A glutamine on one helix of the target, a transport-associated protein from Burkholderiaceae (possibly a single domain of it), lay at the centre of the site occupied by a 123-residue nanobody. All structures and binding outcomes described here were predicted by computer, and none was measured.

Target sequence: MKYVRAACWWTASVLLALATSSAIAQEGNLSETAHSATSSSSIKARRLANRQLQKNVRRALIHTTGIYASGIAVRASNGVVTLQGWVPEQSQIALSTQVAEGVPGVTTVISQLIVRPVNQ

Starting nanobody sequence: QVQLVESGGGLVQAGGSLRLSCAASGSLSNIDSTGWYRQAPGKERELVAAIDSGGNAVYADSVKGRFTISRDNAKNTVYLQMNSLKPEDTAVYYCNFRDSYWYGGSIYGESYWGKGTPVTVSS

The predicted pose of the binder on its target:
């Protein structure tokens, strides 16, 4: 008897992450004024940290035997890591999120991976 | 509340073996995957191995062939058999259990971390 309940654990974390940097890119008009008011050096530091986290997660996936890393796109924003793209087997969805979860600086892993069998 | 208890760590000579255990105390209704991580002094935490509920396992390249992860779903316990140990395997080893759910077209999860069990491999 399992519920899909997101209310208490994830809502605060997801909202906080979206309000900091990625959400600005998606909101259209309102982001312009808030973006202008934010310190330039704080934005640069945040951007660098996000790029480093993305790189570290990708490195962990690549150096894990059994993960089809080439089909996985990694995005990182303020500790929230999103995995997008394709994996060849259902097991790799859970396993890739486990790999990403353990990378220092990751607070939340969100998977948007789909299964695509490797027959081209 | 959920607590994870690691055991089986300690001091061992190079070439030796250890078996780590990690058991959940408390109530975990759904666990998608479990894993072992390690952090050596002065280094970042890194994955060692992970296993899903169906028994499919993945390994960091540095331990493949020497370490084996397994789990007992009925006992909510994960094991790490470490063979052919090297001094560079010296670290604190942490277990992690991950519970997943769907929300808004995406898969989210919550992790539970153990307190860590130190492993020292002497040369």
């Amino acid at each position: 008897m399992k519920y899909v309940r997101a209310a208490c654990w994830w809502t605060a974390s997801v909202l906080l992450a979206l309000a900091t940097s990625s959400a600005i890119a998606q909101e259209g008009n309102l982001s312009e004024t808030a973006h202008s008011a934010t310190s330039s050096s704080s934005i640069k530091a945040r951007r660098l940290a996000n790029r480093q986290l993305q790189k570290n997660v990708r490195r962990a996936l690549i150096h894990t035997t059994g993960i089809y890393a080439s089909g996985i796109a990694v995005r990182a924003s303020n500790g929230v890591v999103t995995l997008q793209g394709w994996v060849p087997e259902q097991s790799q969805i859970a396993l890739s999120t486990q790999v990403a979860e353990g990378v220092p600086g990751v607070t939340t892993v969100i998977s948007q991976l789909i299964v695509r069998p490797v027959n081209q | 509340q959920v607590q994870l208890v690691e055991s089986g760590g300690g001091l061992v000579q190079a070439g030796g073996s250890l078996r780590l255990s990690c058991a959940a105390s408390g109530s975990l209704s759904n666990i998608d995957s479990t894993g072992w991580y390690r952090q050596a002094p002065g280094k970042e935490r890194e994955l060692v191995a992970a296993i899903d509920s169906g028994g499919n396992a993945v390994y960091a390249d540095s331990v493949k062939g020497r370490f084996t992860i397994s789990r007992d779903n009925a006992k909510n316990t994960v094991y790490l058999q470490m063979n052919s140990l090297k001094p560079e395997d010296t670290a604190v080893y942490y277990c992690n259990f991950r519970d997943s759910y769907w929300y808004g077209g995406s898969i989210y999860g919550e992790s539970y971390w153990g307190k860590g069990t130190p492993v020292t491999v002497s040369s």

Residues were numbered sequentially along each chain, without an antibody numbering scheme. In the starting complex, that glutamine, target Gln98, was hydrogen-bonded to binder Ser33, Tyr37 and Asn96. Binder Arg98 formed a salt bridge with target Glu101 on the same helix. CDR2 and the adjoining framework covered target Leu95 and the segment from His63 to Ile67, while CDR3 reached target residues Val109 to Gln112. Each design was made by mutating the working design, the best up to that point, and was compared with it.

Design 1, N30S/S106D/I107T, had reduced predicted binding. In CDR3, binder Ser106 had hydrogen-bonded to target Gln112, whereas the aspartate rested against target Ile110, a nonpolar neighbour for a charged group. Binder Arg98 also lost its bond to the backbone of target Val109. Binder Thr107 kept the main-chain bond to target Ser111, and CDR1 position 30 made no lasting contact as either residue. The mutations could not be judged separately, and the starting nanobody remained the working design.

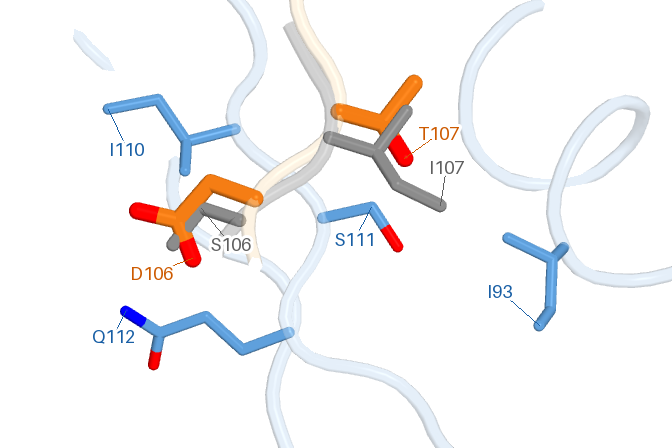
I107T and S106D near target Ile110, Ser111 and Gln112, with old side chains in gray, new ones in orange and target residues in blue. These views use one predicted model apiece and draw its polar contacts as dashes; some don't hold up in repeat predictions, and the text doesn't count them.

For design 2, S33T/R98F/G109N, predicted affinity was much lower, and the nanobody could not be placed reliably on the target. Binder Ser33 had bonded to target Gln98, and binder Gly109 had grazed target Val109. Binder Arg98 had paired with target Glu101 and hydrogen-bonded to target Thr97 and the Val109 backbone. Phenylalanine can supply neither the charge nor those bonds, which made it a plausible cause, although the other mutations may have contributed.

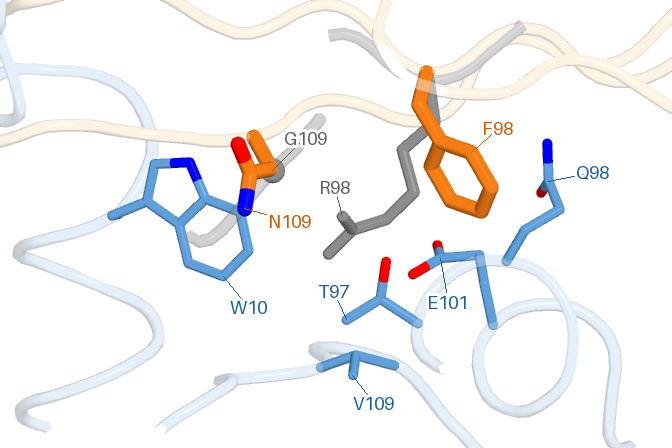
R98F and G109N laid onto the earlier pose, near target Thr97, Gln98, Glu101 and Val109.

N96P/R98S/Y101L, design 3, sharply reduced predicted binding and left the binding mode uncertain. Proline lacks the amide with which binder Asn96 had bonded to target Gln98, and it restricts the backbone at the base of CDR3. Serine is uncharged and too short to replace the arginine opposite target Glu101. Binder Tyr101 had held no persistent contact, so the first two mutations were the likelier causes.

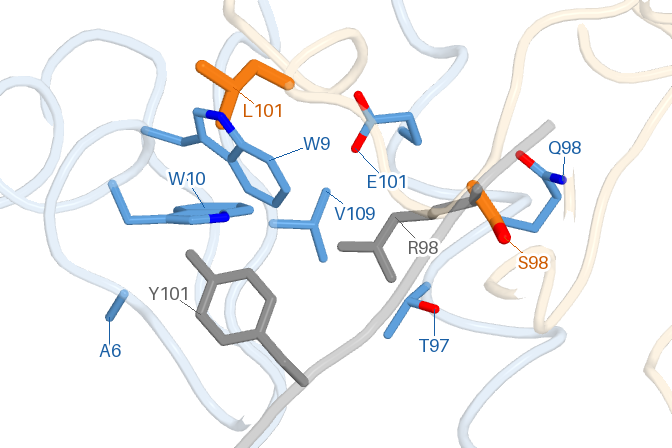
R98S and Y101L laid onto the earlier pose, with target Trp9, Trp10, Thr97, Gln98 and Glu101.

Predicted affinity was lower for design 4, N30K/S106Y/Y108N. Binder Tyr106 only brushed target Ser111 and did not reproduce the serine's bond to target Gln112. Binder Tyr108 had lain against target Ile110, but the smaller, polar asparagine found no regular partner, and Lys30 likewise had none. The bond from binder Arg98 to target Thr97 and the main-chain bond from binder Ile107 to target Ser111 also disappeared, suggesting that CDR3 had loosened as a whole.

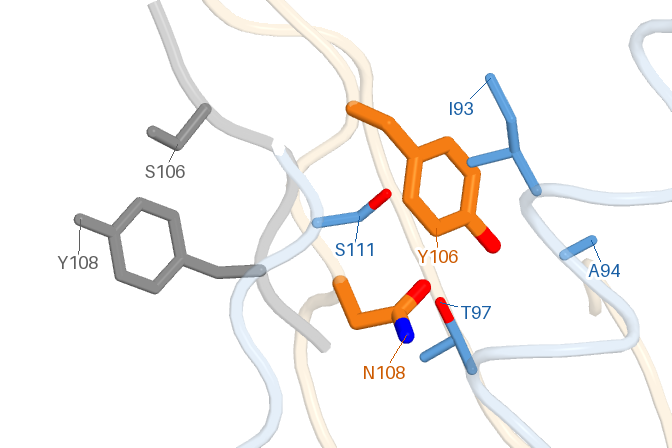
S106Y and Y108N near target Ile93, Ala94, Thr97 and Ser111, with the old binder laid onto the new pose.

Design 5, R98Y/I107V/S111Y, gave a large reduction in predicted binding, with no dependable model of the complex. Binder Arg98 and Ser111 had both engaged target Glu101, one through a salt bridge and the other through a hydrogen bond. Two bulky, neutral rings probably suited that carboxylate poorly. Binder Ile107 had bonded to the target through its main chain, which valine could in principle also do.

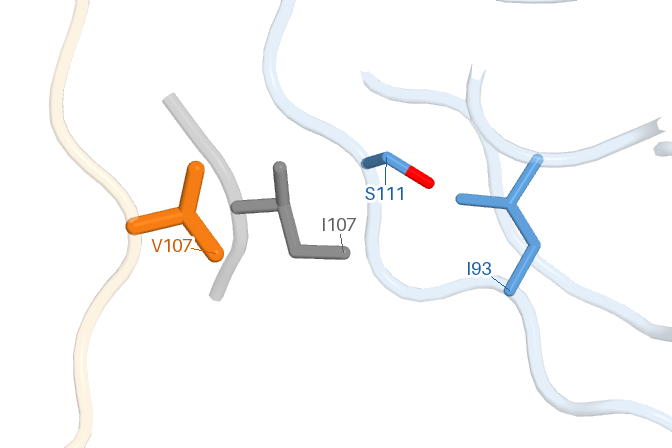
I107V laid onto the earlier pose, beside target Ile93 and Ser111.

With Y101F/Y108I, design 6, predicted binding was reduced. Binder position 101 had no consistent contact before or after losing its hydroxyl. At binder position 108, the tyrosine's packing against target Ile110 gave way to glancing contacts with target Thr108, Val109 and Ile110. Together with design 4, this suggested that the broad ring covered this surface better than a smaller side chain, although neither design tested it alone.

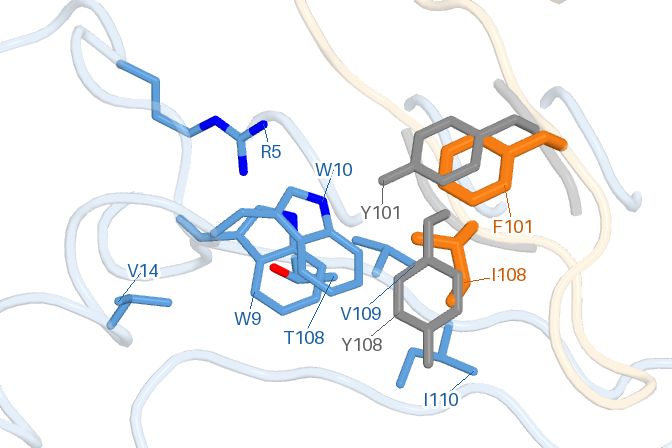
Y108I and Y101F with target Trp9, Trp10, Thr108, Val109 and Ile110.

Design 7 carried R98E/G109H and had far lower predicted affinity. The model settled on no clear arrangement of the two proteins. Glutamate put a negative charge where binder Arg98 had paired with target Glu101, presumably turning attraction into repulsion. Histidine also added a ring where binder Gly109 had just reached target Val109.

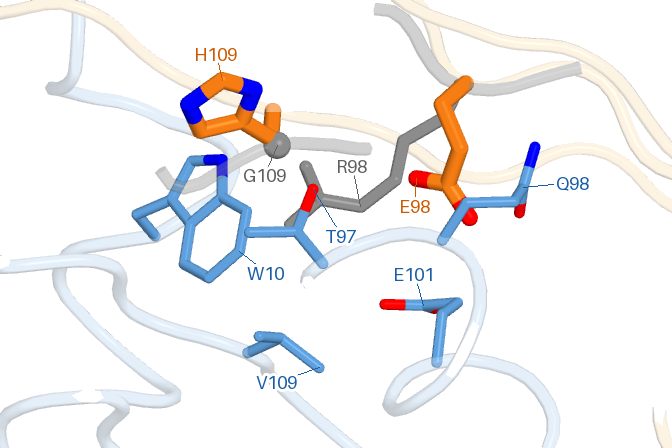
R98E and G109H laid onto the earlier pose, near target Thr97, Gln98, Glu101 and Val109.

In design 8, W102L/G109F, predicted binding was greatly reduced, and the complex was again poorly defined. Binder Trp102 had made no sustained contact and binder Gly109 only a marginal one with target Val109, so lost contacts did not explain the result. An altered CDR3 shape was one possibility.

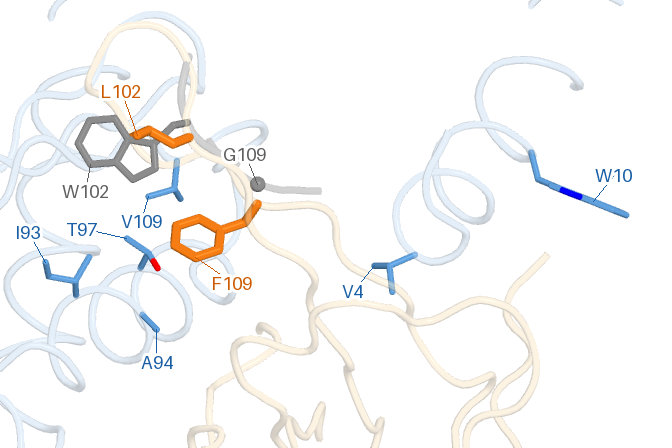
G109F and W102L with target Trp10, Ile93, Ala94, Thr97 and Val109.

Y101E/S111L, design 9, lowered predicted affinity. Binder Leu111 still lay against target Glu101 but had no hydroxyl to continue the serine's hydrogen bond, and the new glutamate at binder position 101 found no stable partner. Binder Tyr37 lost a bond to target Gln98, binder Arg98 lost its bond to target Thr97, and binder Glu44 left target Pro104. A small hydrogen-bond donor thus appeared to suit binder position 111. The working design was still the starting nanobody.

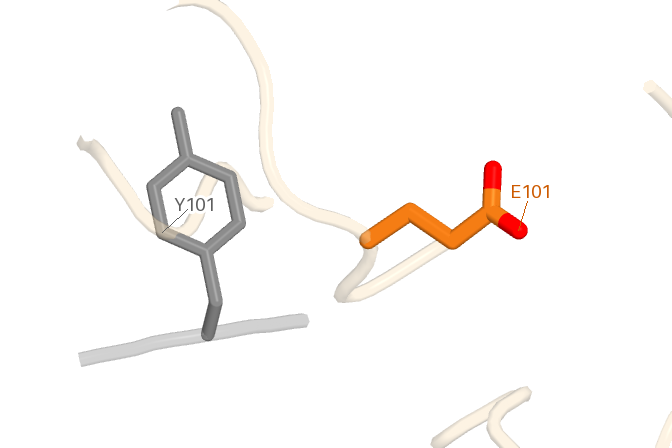
Y101E, with the old binder laid onto the new pose and no target residue close enough to be drawn.

Design 10, D32E/T34S, improved predicted binding. In CDR1, binder Asp32 had only skimmed target Ala94, and the glutamate, longer by one methylene, settled against it. Binder Thr34 had been at the fringe of target Gln98, whereas Ser34 hydrogen-bonded to it through the main chain. Removing the threonine methyl may have allowed a closer approach. Binder Arg98 also gained contact with target Gln98, and binder Arg45 with target Trp10. Neither mutation was tested alone, and both were carried into the new working design.

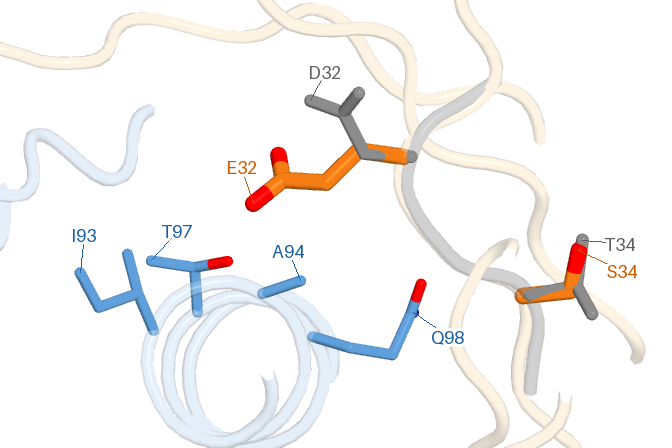
D32E and T34S near target Ala94, Thr97 and Gln98, with the old binder laid onto the new pose.

Predicted affinity was much lower for design 11, N56G/S106Y, and the nanobody adopted a different pose. Glycine removed the CDR2 side chain that had rested on target Ser91. Binder Tyr106 gave up the serine's bond to target Gln112, lying instead against target Ala73, Val74, Arg75, Thr82 and Gln84 and hydrogen-bonding to the last of these. Extensive contact by one residue evidently did not compensate for leaving the original arrangement.

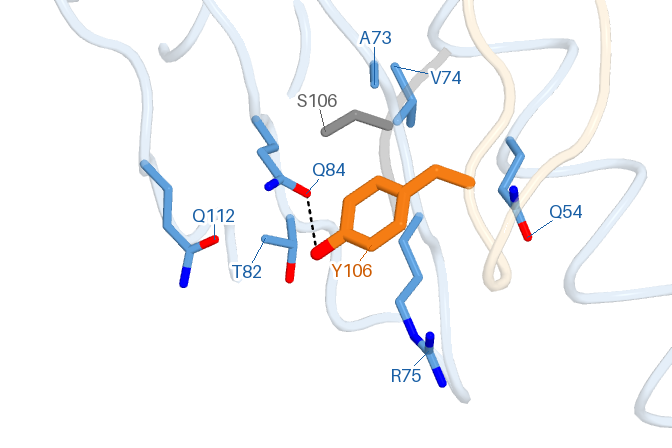
S106Y among target Ala73, Val74, Arg75, Thr82 and Gln84, with the old binder laid onto the new pose.

D52Y/Y59M/N96Y, design 12, reduced predicted binding severely and yielded no trustworthy placement. Binder Asp52 had sat against target Leu95, and binder Asn96 had bonded to target Gln98, so tyrosines at both positions may have crowded the helix. Binder Tyr59 had bonded to target Thr65 through the main chain, and the effect of methionine there could not be distinguished.

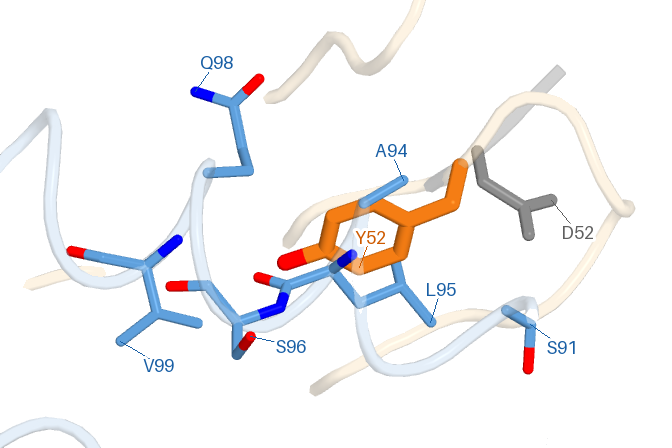
D52Y laid onto the earlier pose, near target Ser91, Ala94, Leu95 and Gln98.

For design 13, W102Y/I107T/E110K, predicted affinity was higher. Binder positions 102 and 110 had no lasting contact before or after, Thr107 preserved the main-chain bond to target Ser111, and binder Arg45 lost its contact with target Trp10. The contacts therefore did not account for the gain. Replacing glutamate with lysine might have made CDR3 more compatible with the nearby target Glu101, but this was not isolated. The presence of I107T both here and in design 1 showed that a mutation could not be judged from its group's result. All three mutations joined the working design.

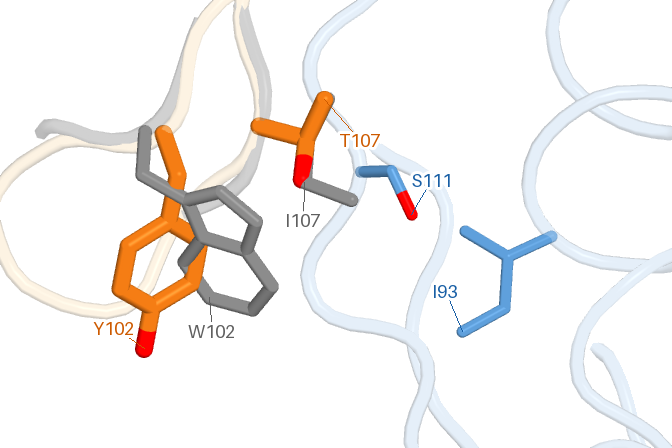
I107T and W102Y with target Ile93 and Ser111.

Design 14, D52N/N96Y, had far lower predicted affinity, and its position on the target was unresolved. Asparagine kept the size of binder Asp52, beside target Leu95, but removed its charge. Tyrosine replaced the compact amide of binder Asn96 that had bonded to target Gln98. N96Y, shared with design 12, was the more obvious suspect, but both designs also changed position 52.

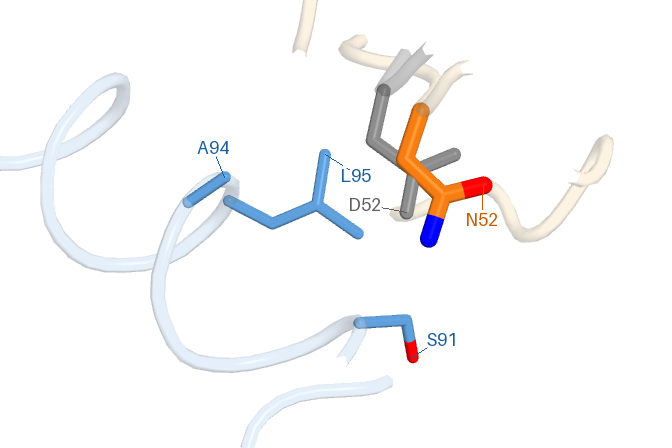
D52N beside target Ser91, Ala94 and Leu95.

With D52M/S111N, design 15, predicted binding was strongly reduced, and no convincing complex emerged. Methionine might have seemed a better partner than aspartate for target Leu95, but it is longer and may not have fitted. Asparagine can donate hydrogen bonds, though with a different reach from the binder Ser111 hydroxyl that had engaged target Glu101. Either mutation could have been responsible.

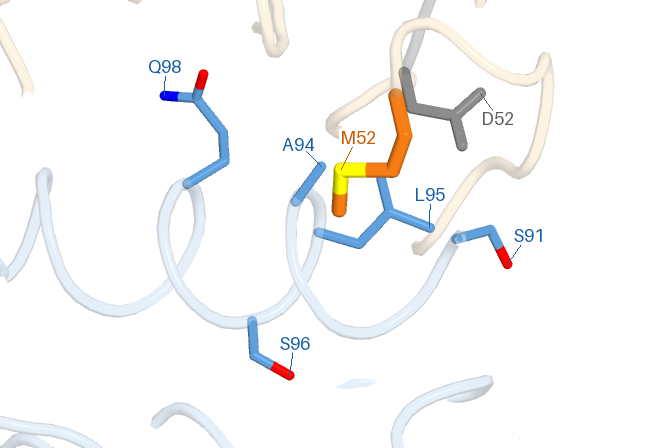
D52M laid onto the earlier pose, near target Ser91, Ala94, Leu95 and Gln98.

S53K/G109I, design 16, improved predicted binding. Binder position 53 in CDR2 had no regular contact as serine or lysine, and binder Ile109 gave up the glycine's faint contact with target Val109. Binder Glu32 left target Ala94, binder Arg98 lost its bond to the target Val109 backbone, and binder Ser106 lost its bond to target Gln112. The contacts offered no explanation for the improvement. The result did show that position 109 could accept a sizeable side chain, so bulk alone was an unlikely explanation for designs 2, 7 and 8. Both mutations were retained.

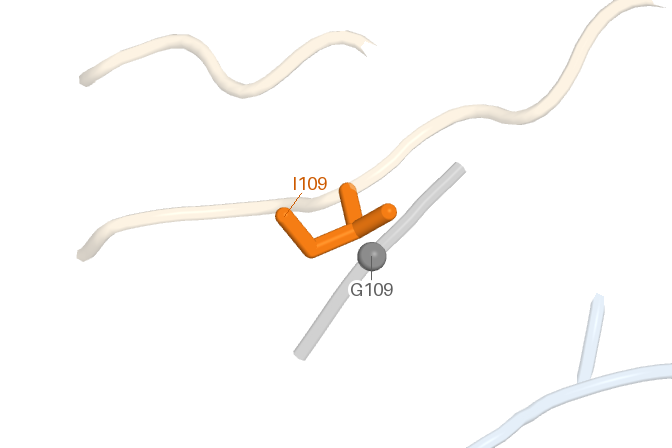
G109I, with no target residue close enough to be drawn.

Design 16 was the best overall. It carried D32E/T34S/S53K/W102Y/I107T/G109I/E110K, had a confidently modelled interface, and had much higher predicted affinity than the starting nanobody.

Final nanobody sequence: QVQLVESGGGLVQAGGSLRLSCAASGSLSNIESSGWYRQAPGKERELVAAIDKGGNAVYADSVKGRFTISRDNAKNTVYLQMNSLKPEDTAVYYCNFRDSYYYGGSTYIKSYWGKGTPVTVSS

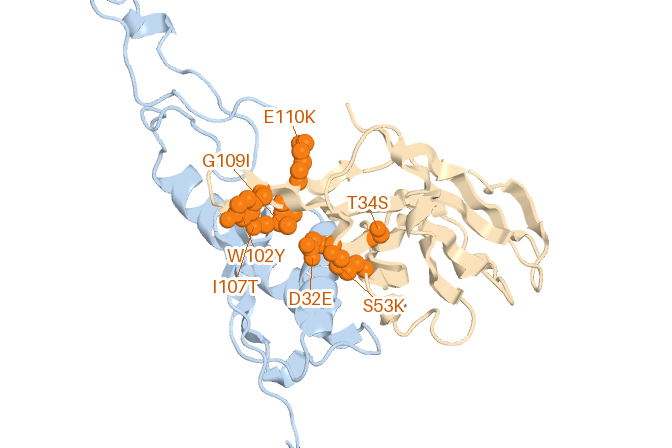
The final complex, with the target in pale blue, the binder in pale orange and side chains that differ from the start as orange spheres.

Overall, the predictions favored a binder that surrounded target Gln98 with hydrogen-bonding groups, supplied by Ser33, the Ser34 backbone, Tyr37 and Asn96. At target Glu101 they favored a long, positive side chain and a small hydroxyl, binder Arg98 and Ser111. Binder Leu47 and Val58 provided nonpolar cover for target Thr64, Ile67, Leu95 and Val99, while the compact Asp52 and Asn56 lay against target Leu95 and Ser91. Binder Tyr59 and Asp61 hydrogen-bonded to the target's His63 to Thr65 segment, and binder Arg45 and Trp113 met target Gly102. The CDR3 contacts with target Val109 to Gln112 were absent from the final interface and appeared less essential.

The predictions disfavored neutral or acidic replacements for binder Arg98, proline or tyrosine in place of Asn96, larger residues at position 111, and the replacements tried for Asp52 and Ser106, although each was tested only alongside other mutations. They favored keeping the polar contacts to the target helix intact and varying positions at the edge of the interface or outside it, where every retained mutation lay.